Researcher: The target is a YacC family pilotin-like protein from Enterobacterales: MKKFLQLMCLSTLLTWSASSLALTESEAEDMADLTAVFVFLKNDCGYQNLPNGQIRRALVFFAQQNQWDLSNYETYNMKALGEDSYRDLSGIAIPTAKKCKALARDSLSLLAYVK

The starting nanobody, numbered sequentially along its chain, is: EVQLLESGGGLVQPGGSLRLSCAASGRDSFSFATGWFRQAPGKGREFVATIRLISGRTYYGDSVKGRFTISRDNSKNTAYLQMNSLRAEDTAVYYCAAARMPIGGYAAPEFYDYWGQGTQVTVSS

Predicted structure:
Amino acid sequence: MKKFLQLMCLSTLLTWSASSLALTESEAEDMADLTAVFVFLKNDCGYQNLPNGQIRRALVFFAQQNQWDLSNYETYNMKALGEDSYRDLSGIAIPTAKKCKALARDSLSLLAYVK
Amino acid sequence: EVQLLESGGGLVQPGGSLRLSCAASGRDSFSFATGWFRQAPGKGREFVATIRLISGRTYYGDSVKGRFTISRDNSKNTAYLQMNSLRAEDTAVYYCAAARMPIGGYAAPEFYDYWGQGTQVTVSS
């Protein structure tokens, strides 16, 4: 949203820095973490009716808004990364009800940008 | 709502240690990353350290690697910055920052959504 300034877009295109070449390890981790949040909301927080398609579109939209280059996506084992993130999220020593409340507040709004 | 409150700053001699705390108000706050930045007079904010909540992975600025350690106590919703072997160049206001969403990066202020008011650290010979 704040990244739609046309002058900044032109300058960004001319630099062709590492950010335009491929998904970084940190960005792949963030994709996995966000995936795990939506899985946690569906499986552990009572949001079982969230459509998987809308979740996937929201993740792609999020990556596009951050200008992440997904061209090397398949070089990461994203299924394994997502499963690891879900296990780690589930294992954080915070009560599940509190996780659900905070994550729903902060993450469900992303779904409003897609349908 | 989330507010970040830094504490633990003060005056210390070179070679000394301080531990900064960043407490999030509200027991229900949850952040994908918590980080520390610092700002000396007349300079921009410099990245110090960040910790990722889910993975626990930590990242440090080059000027502090090996001397500073970031950690998190989830039961207290508090992040800590242990600062050892302090130098005059470490004198700055230290700001805690948090990101509510995955951020794609860690070392620049624009990746963080919430900021504390800052705590002064002064290292003086």

Modeller: All structures and outcomes here come from prediction, not measurement, and real binding may differ.

Researcher: How should the binder's R57K variant rank against the starting design?

Modeller: Level with it, as predicted. Arg57 in CDR2 forms a salt bridge with the target's Glu29, and lysine reaches both Glu25 and Glu29. Either positive side chain seems to suit this acidic patch. Arginine stays.

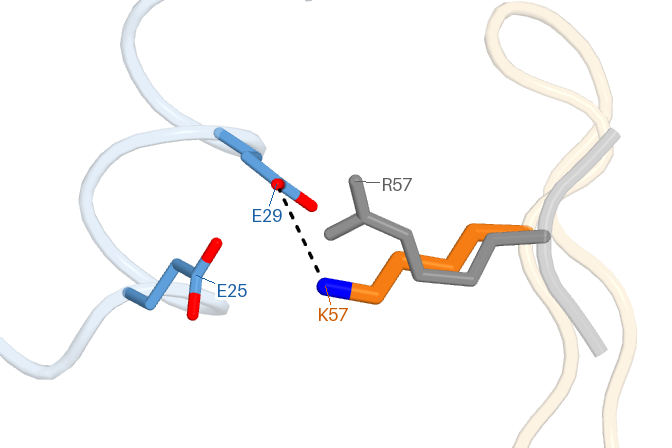
R57K beside the target's Glu25 and Glu29, with the old side chain gray, the new one orange and target residues blue. Throughout, dashed lines are the polar contacts of just the one model drawn; the discussion ignores those that don't recur across predictions.

Researcher: Does G105D strengthen, weaken or preserve binding?

Modeller: Weakens it, by this estimate. Gly105 in CDR3 grazes the target's Ser26 and Asp30, while aspartate makes no lasting contact. The binder gains some packing elsewhere, but its Pro102 and Gly104 lose their hold on Asp30, suggesting a shifted loop. Glycine stays.

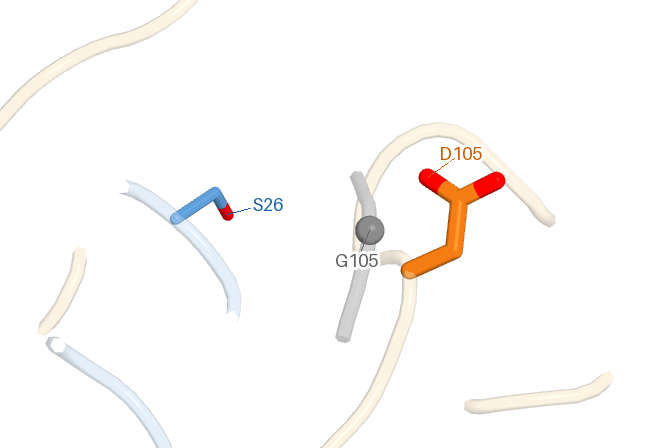
G105D with the target's Ser26.

Researcher: Are R52H, R100Y and G104R together likely to hurt the interaction?

Modeller: Yes, severely, in the prediction, and no reliable pose emerges. The binder's Arg52 and Arg100 normally form salt bridges with the target's Asp30 and Asp106, respectively, and Gly104's backbone hydrogen-bonds to Asp30. All three positions change at once, so none can be singled out.

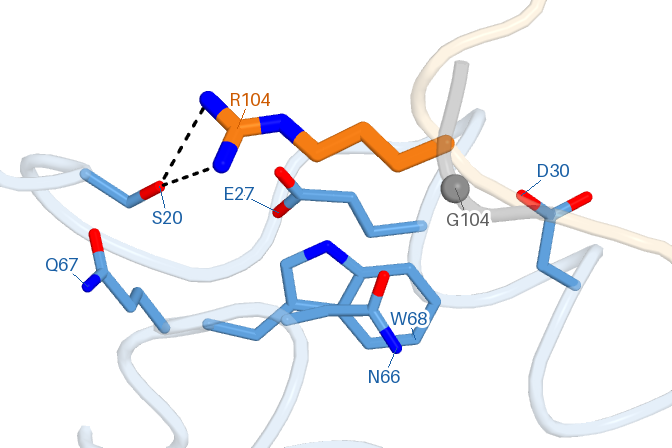
G104R among target residues including Glu27, Asp30 and Trp68.

Researcher: Where does a variant with F30L, R100A and G104W rank?

Modeller: Far below the running best, as modelled, again without a trustworthy pose. Phe30 in CDR1 ordinarily rests against the target's Ile94, Ala102 and Leu103. Shrinking it, removing Arg100's charge or crowding position 104 could each contribute.

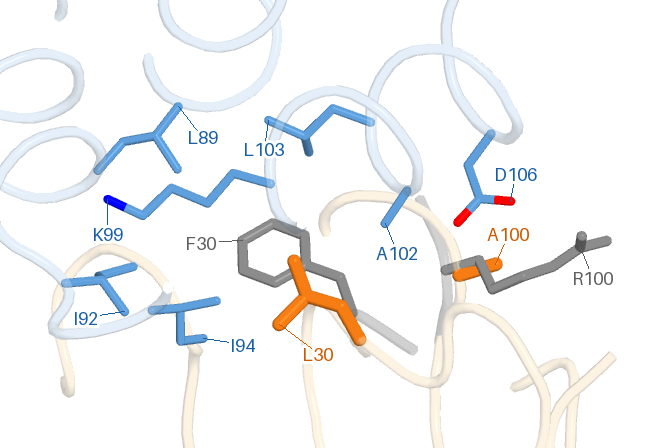
F30L and R100A near the target's Ile94, Ala102, Leu103 and Asp106.

Researcher: What is your estimate for D28F, I54Y and G104N?

Modeller: Much weaker predicted binding, with the pose uncertain. In the running best, Asp28 lies against the target's Lys101, and Ile54 fits among its Asp33, Ser85, Asp88 and Leu89. All three triple variants replace the binder's Gly104, which raises suspicion without isolating it. None is kept.

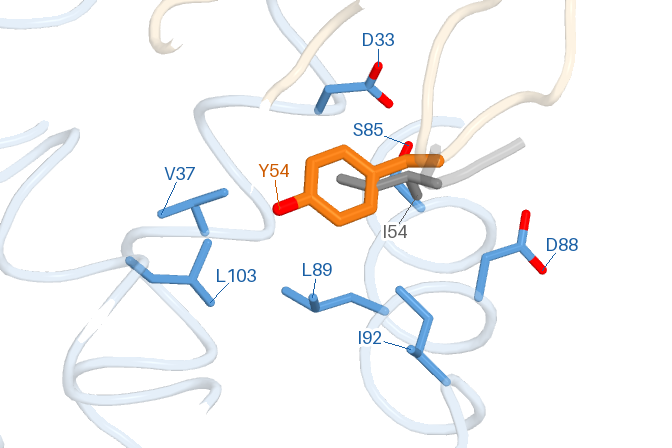
I54Y near the target's Asp33, Ser85, Asp88 and Leu89.

Researcher: Is F111K likely to hurt?

Modeller: No, it is predicted to help greatly, and it becomes the running best. Neither residue at this CDR3 position has a stable target contact. However, the binder's Arg52 trades its hydrogen bond to the target's Ser26 for one to Glu29's backbone, and adds a salt bridge with Asp33. The benefit may be indirect, through loop shape or added positive charge facing an acidic target.

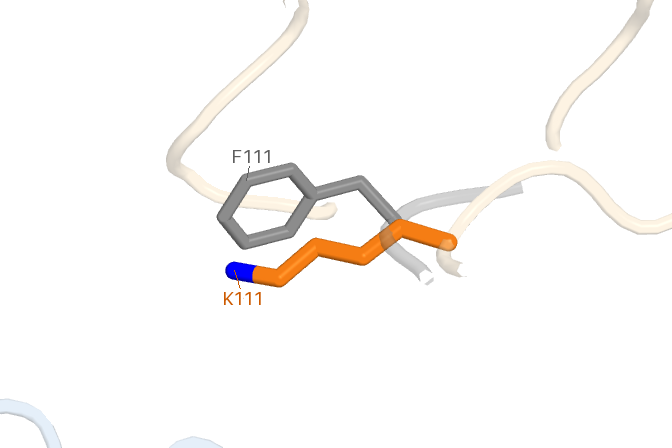
F111K, with no target residue close enough to draw.

Researcher: How do F30L, I54V and R57K together compare with that?

Modeller: They are predicted to rank far below it. The binder's Leu30 touches the target's Lys99 in place of Ile94, Val54 no longer reaches Asp88, and Lys57 adds a bridge to Glu25. Since R57K alone was neutral earlier, the two smaller hydrophobic side chains are likelier causes, though they cannot be separated.

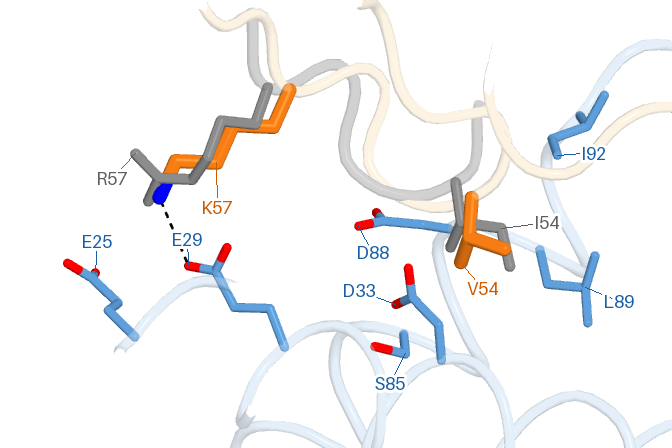
I54V and R57K with target residues including Glu25, Glu29, Asp88 and Leu89.

Researcher: Does G104N alone strengthen, weaken or preserve binding?

Modeller: Weakens it greatly, by this estimate. Gly104's backbone hydrogen-bonds to the target's Ser26 and Asp30. Asparagine keeps only the Asp30 bond and presses against Glu27 and Trp68, while the binder's Tyr59 and Tyr106 each lose a hydrogen bond. The loop probably needs glycine to sit this close, consistent with every earlier replacement.

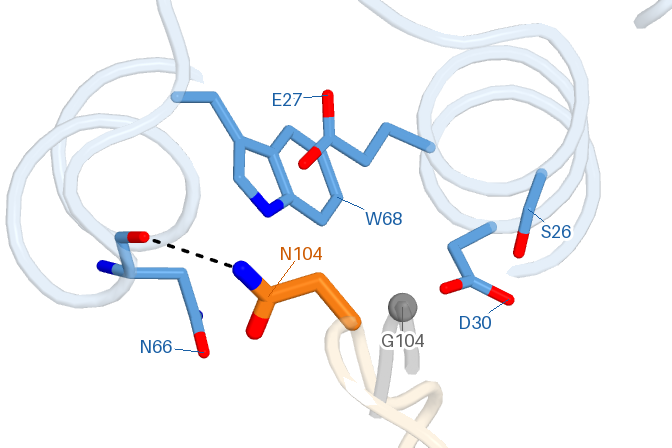
G104N among the target's Ser26, Glu27, Asp30 and Trp68.

Researcher: Would I103V hurt the interaction?

Modeller: Yes, it likely does. Both side chains only brush the target's Asp30, Asn66 and Trp68. The binder's Lys111 gains a hydrogen bond to Asn66, but Gly104 loses its bond to Ser26, so the cost may lie in backbone placement. Isoleucine stays.

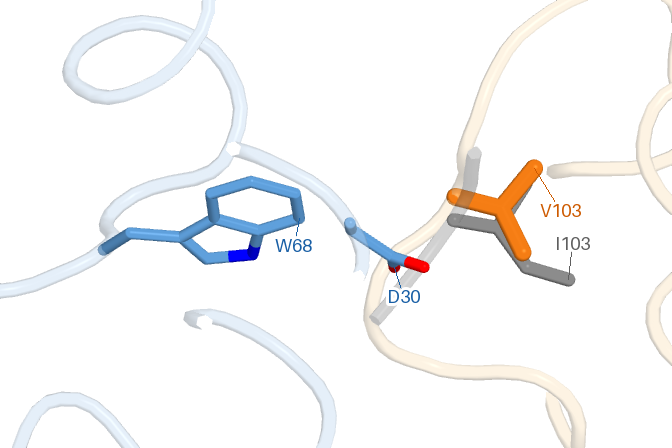
I103V near the target's Asp30 and Trp68.

Researcher: How does G105D rank now that Lys111 is present?

Modeller: Above the running best in the prediction, so it is carried forward. Neither glycine nor aspartate holds a target contact here, leaving the gain unexplained by contacts. The same mutation was unfavorable alongside Phe111, so its effect evidently depends on the rest of CDR3.

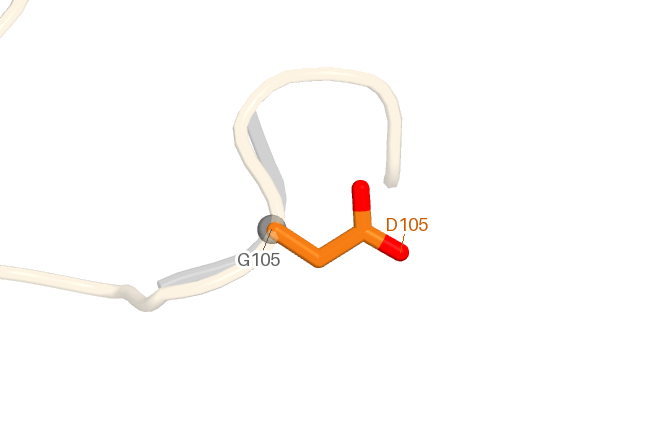
G105D, with no target residue near enough to show.

Researcher: What does R57K do to binding in this background?

Modeller: Preserves it, by this estimate. Lysine keeps the salt bridge to the target's Glu29 but loses arginine's packing against it. The charge seems to be what counts, and the running best is unchanged.

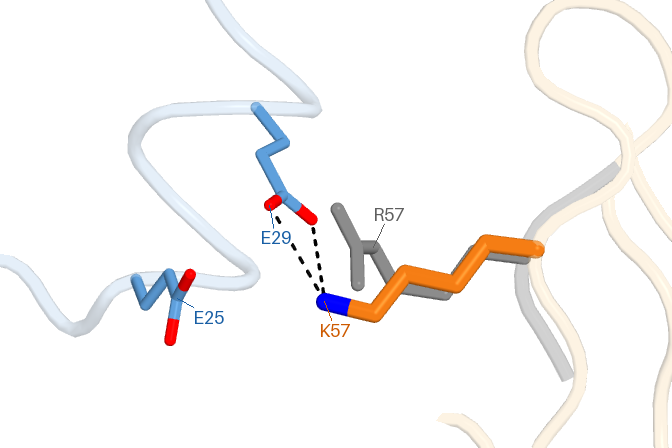
R57K beside the target's Glu25 and Glu29.

Researcher: Are S29I, R100K and M101R likely to hurt?

Modeller: Yes, they are expected to, and they are dropped. The binder's position 29 stays clear of the target either way. Lys100 loses arginine's contact with the target's Asp106, and Arg101 loses methionine's packing against Leu34, Phe62 and Asp106. A charge plausibly suits that partly hydrophobic spot poorly, but no mutation is isolated.

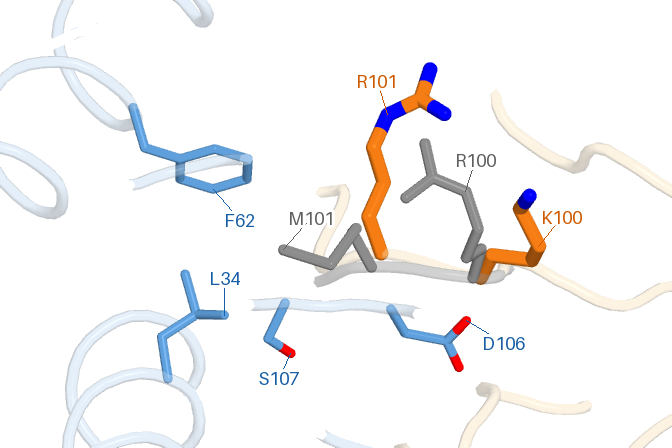
M101R and R100K near the target's Leu34, Phe62 and Asp106.

Researcher: Where does R27S rank?

Modeller: Level with the running best, as modelled. Arg27 in CDR1 hydrogen-bonds through its backbone to the target's Arg105, but sits near the like-charged Lys101. Serine gives up both, so the loss and the relief may cancel. Arginine stays.

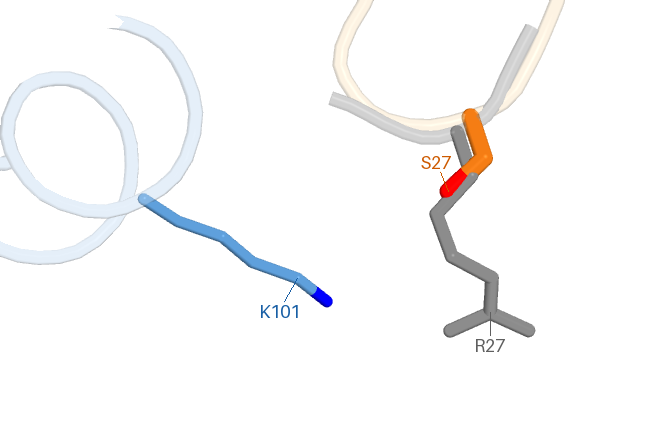
R27S near the target's Lys101.

Researcher: Does P102Y strengthen, weaken or preserve binding?

Modeller: Weakens it, in the prediction. Pro102 in CDR3 lies against the target's Asp30 and Phe62. Tyrosine also reaches Trp68 and hydrogen-bonds to Asn66, but the binder's Met101 loses Leu34 and Phe62, and Tyr106 loses its bond to Asp30. The larger side chain appears to displace its neighbors.

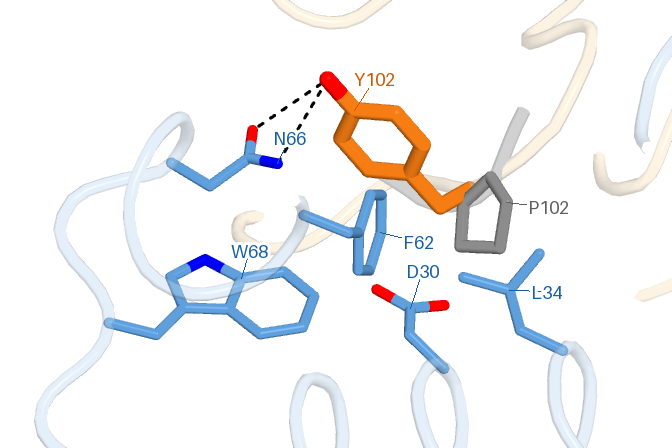
P102Y among the target's Asp30, Phe62, Asn66 and Trp68.

Researcher: Would T34M, R57K and I103P together hurt?

Modeller: No, they should help, and all three enter the running best. The binder's position 34 has no lasting target contact before or after, Lys57 bridges the target's Glu25 and Glu29, and Pro103, like isoleucine, just skims Asp30 and Trp68. Elsewhere, the binder's Phe30 gains Ile92 and Lys111 bonds to Asn66, while a few packing contacts disappear. Proline may stiffen CDR3, but the credit cannot be assigned.

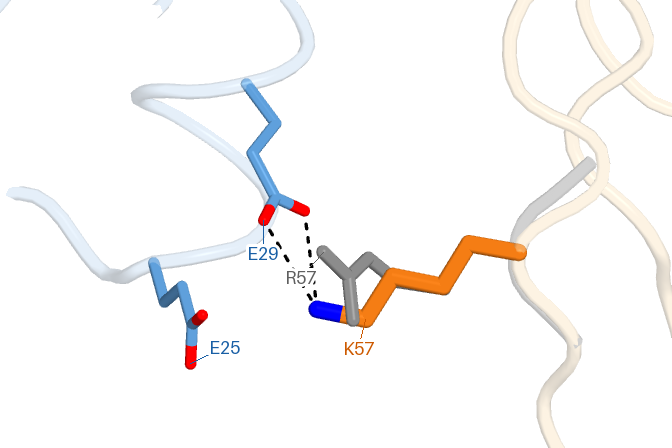
R57K with the target's Glu25 and Glu29.

Researcher: How should Y106F rank against that?

Modeller: Below it, as predicted. The binder's Tyr106 touches the target's Ser26 and Asp30 and hydrogen-bonds to Asp30. Phenylalanine retains only Ser26. As the two differ by just a hydroxyl, that bond probably matters, and tyrosine stays.

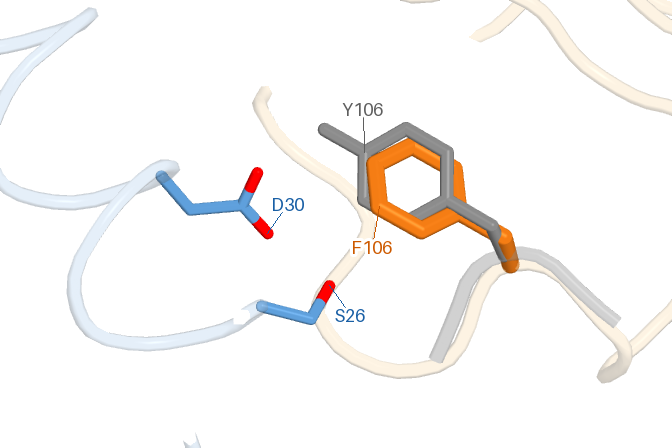
Y106F beside the target's Ser26 and Asp30.

Researcher: What is your estimate for Y59V?

Modeller: Much weaker predicted binding. Tyr59 in CDR2 only lightly meets the target's Ser26 and Glu29, and valine makes no stable contact. Yet the binder's Arg52 loses its bonds to Glu29's backbone and Asp33, returning to Ser26. The aromatic ring may hold that arginine in position.

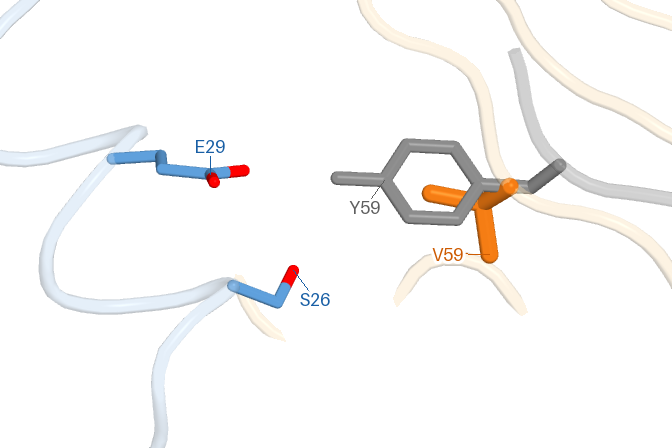
Y59V near the target's Ser26 and Glu29.

Researcher: Is P102I likely to hurt?

Modeller: Yes, greatly, in the prediction. Isoleucine adds the target's Asp33 and Leu34 to proline's contacts, but the binder's Phe32 loses Asp33, Lys57 loses Glu25, and Phe30 shifts from Ile92 to Ile94. As with tyrosine, extra contacts do not pay, suggesting that proline's compact ring sets the loop's shape.

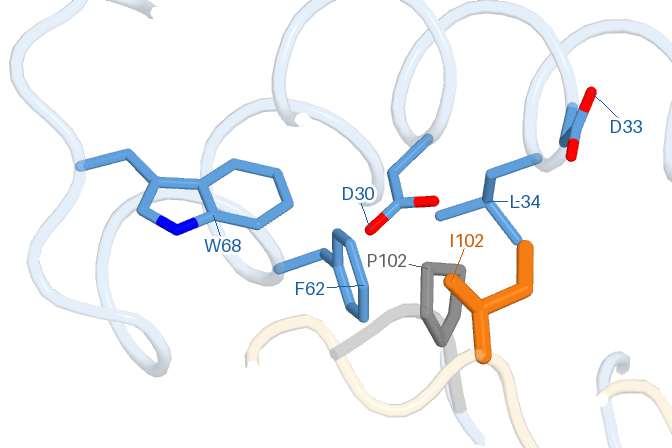
P102I among the target's Asp30, Asp33, Leu34 and Phe62.

Researcher: Which design is best overall?

Modeller: The one carrying T34M, R57K, I103P, G105D and F111K. It has a confidently modelled interface and is predicted to bind far better than the start: EVQLLESGGGLVQPGGSLRLSCAASGRDSFSFAMGWFRQAPGKGREFVATIRLISGKTYYGDSVKGRFTISRDNSKNTAYLQMNSLRAEDTAVYYCAAARMPPGDYAAPEKYDYWGQGTQVTVSS

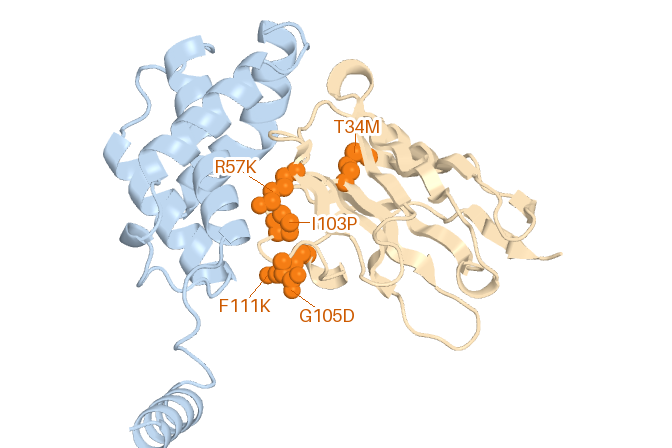
The final complex, with the target pale blue, the binder pale orange and side chains that differ from the start as orange spheres.

Researcher: What does this target want from a binder?

Modeller: The predictions favor positive and hydrogen-bonding groups along its acidic helix. The binder's Arg52 engages Glu29, Asp30 and Asp33, apparently supported by Tyr59, and position 57 takes arginine or lysine. Gly104's backbone and Tyr106's hydroxyl also meet Asp30, while Arg100 pairs with the target's Asp106.

They also favor keeping hydrophobic packing, with the binder's Phe30 against Ile92, Ala102 and Leu103, Phe32 against Val37, Ile54 against Leu89, and Met101 against Leu34 and Phe62, though the evidence here comes from combined mutations or contacts alone. Lys111 helps despite little direct contact, and Asp105 helps only once it is present.

By these predictions, avoid a side chain at binder position 104, bulkier replacements for Pro102, shrinking Tyr59 and removing Tyr106's hydroxyl. Extra contacts are a poor guide when they unsettle the ones around them.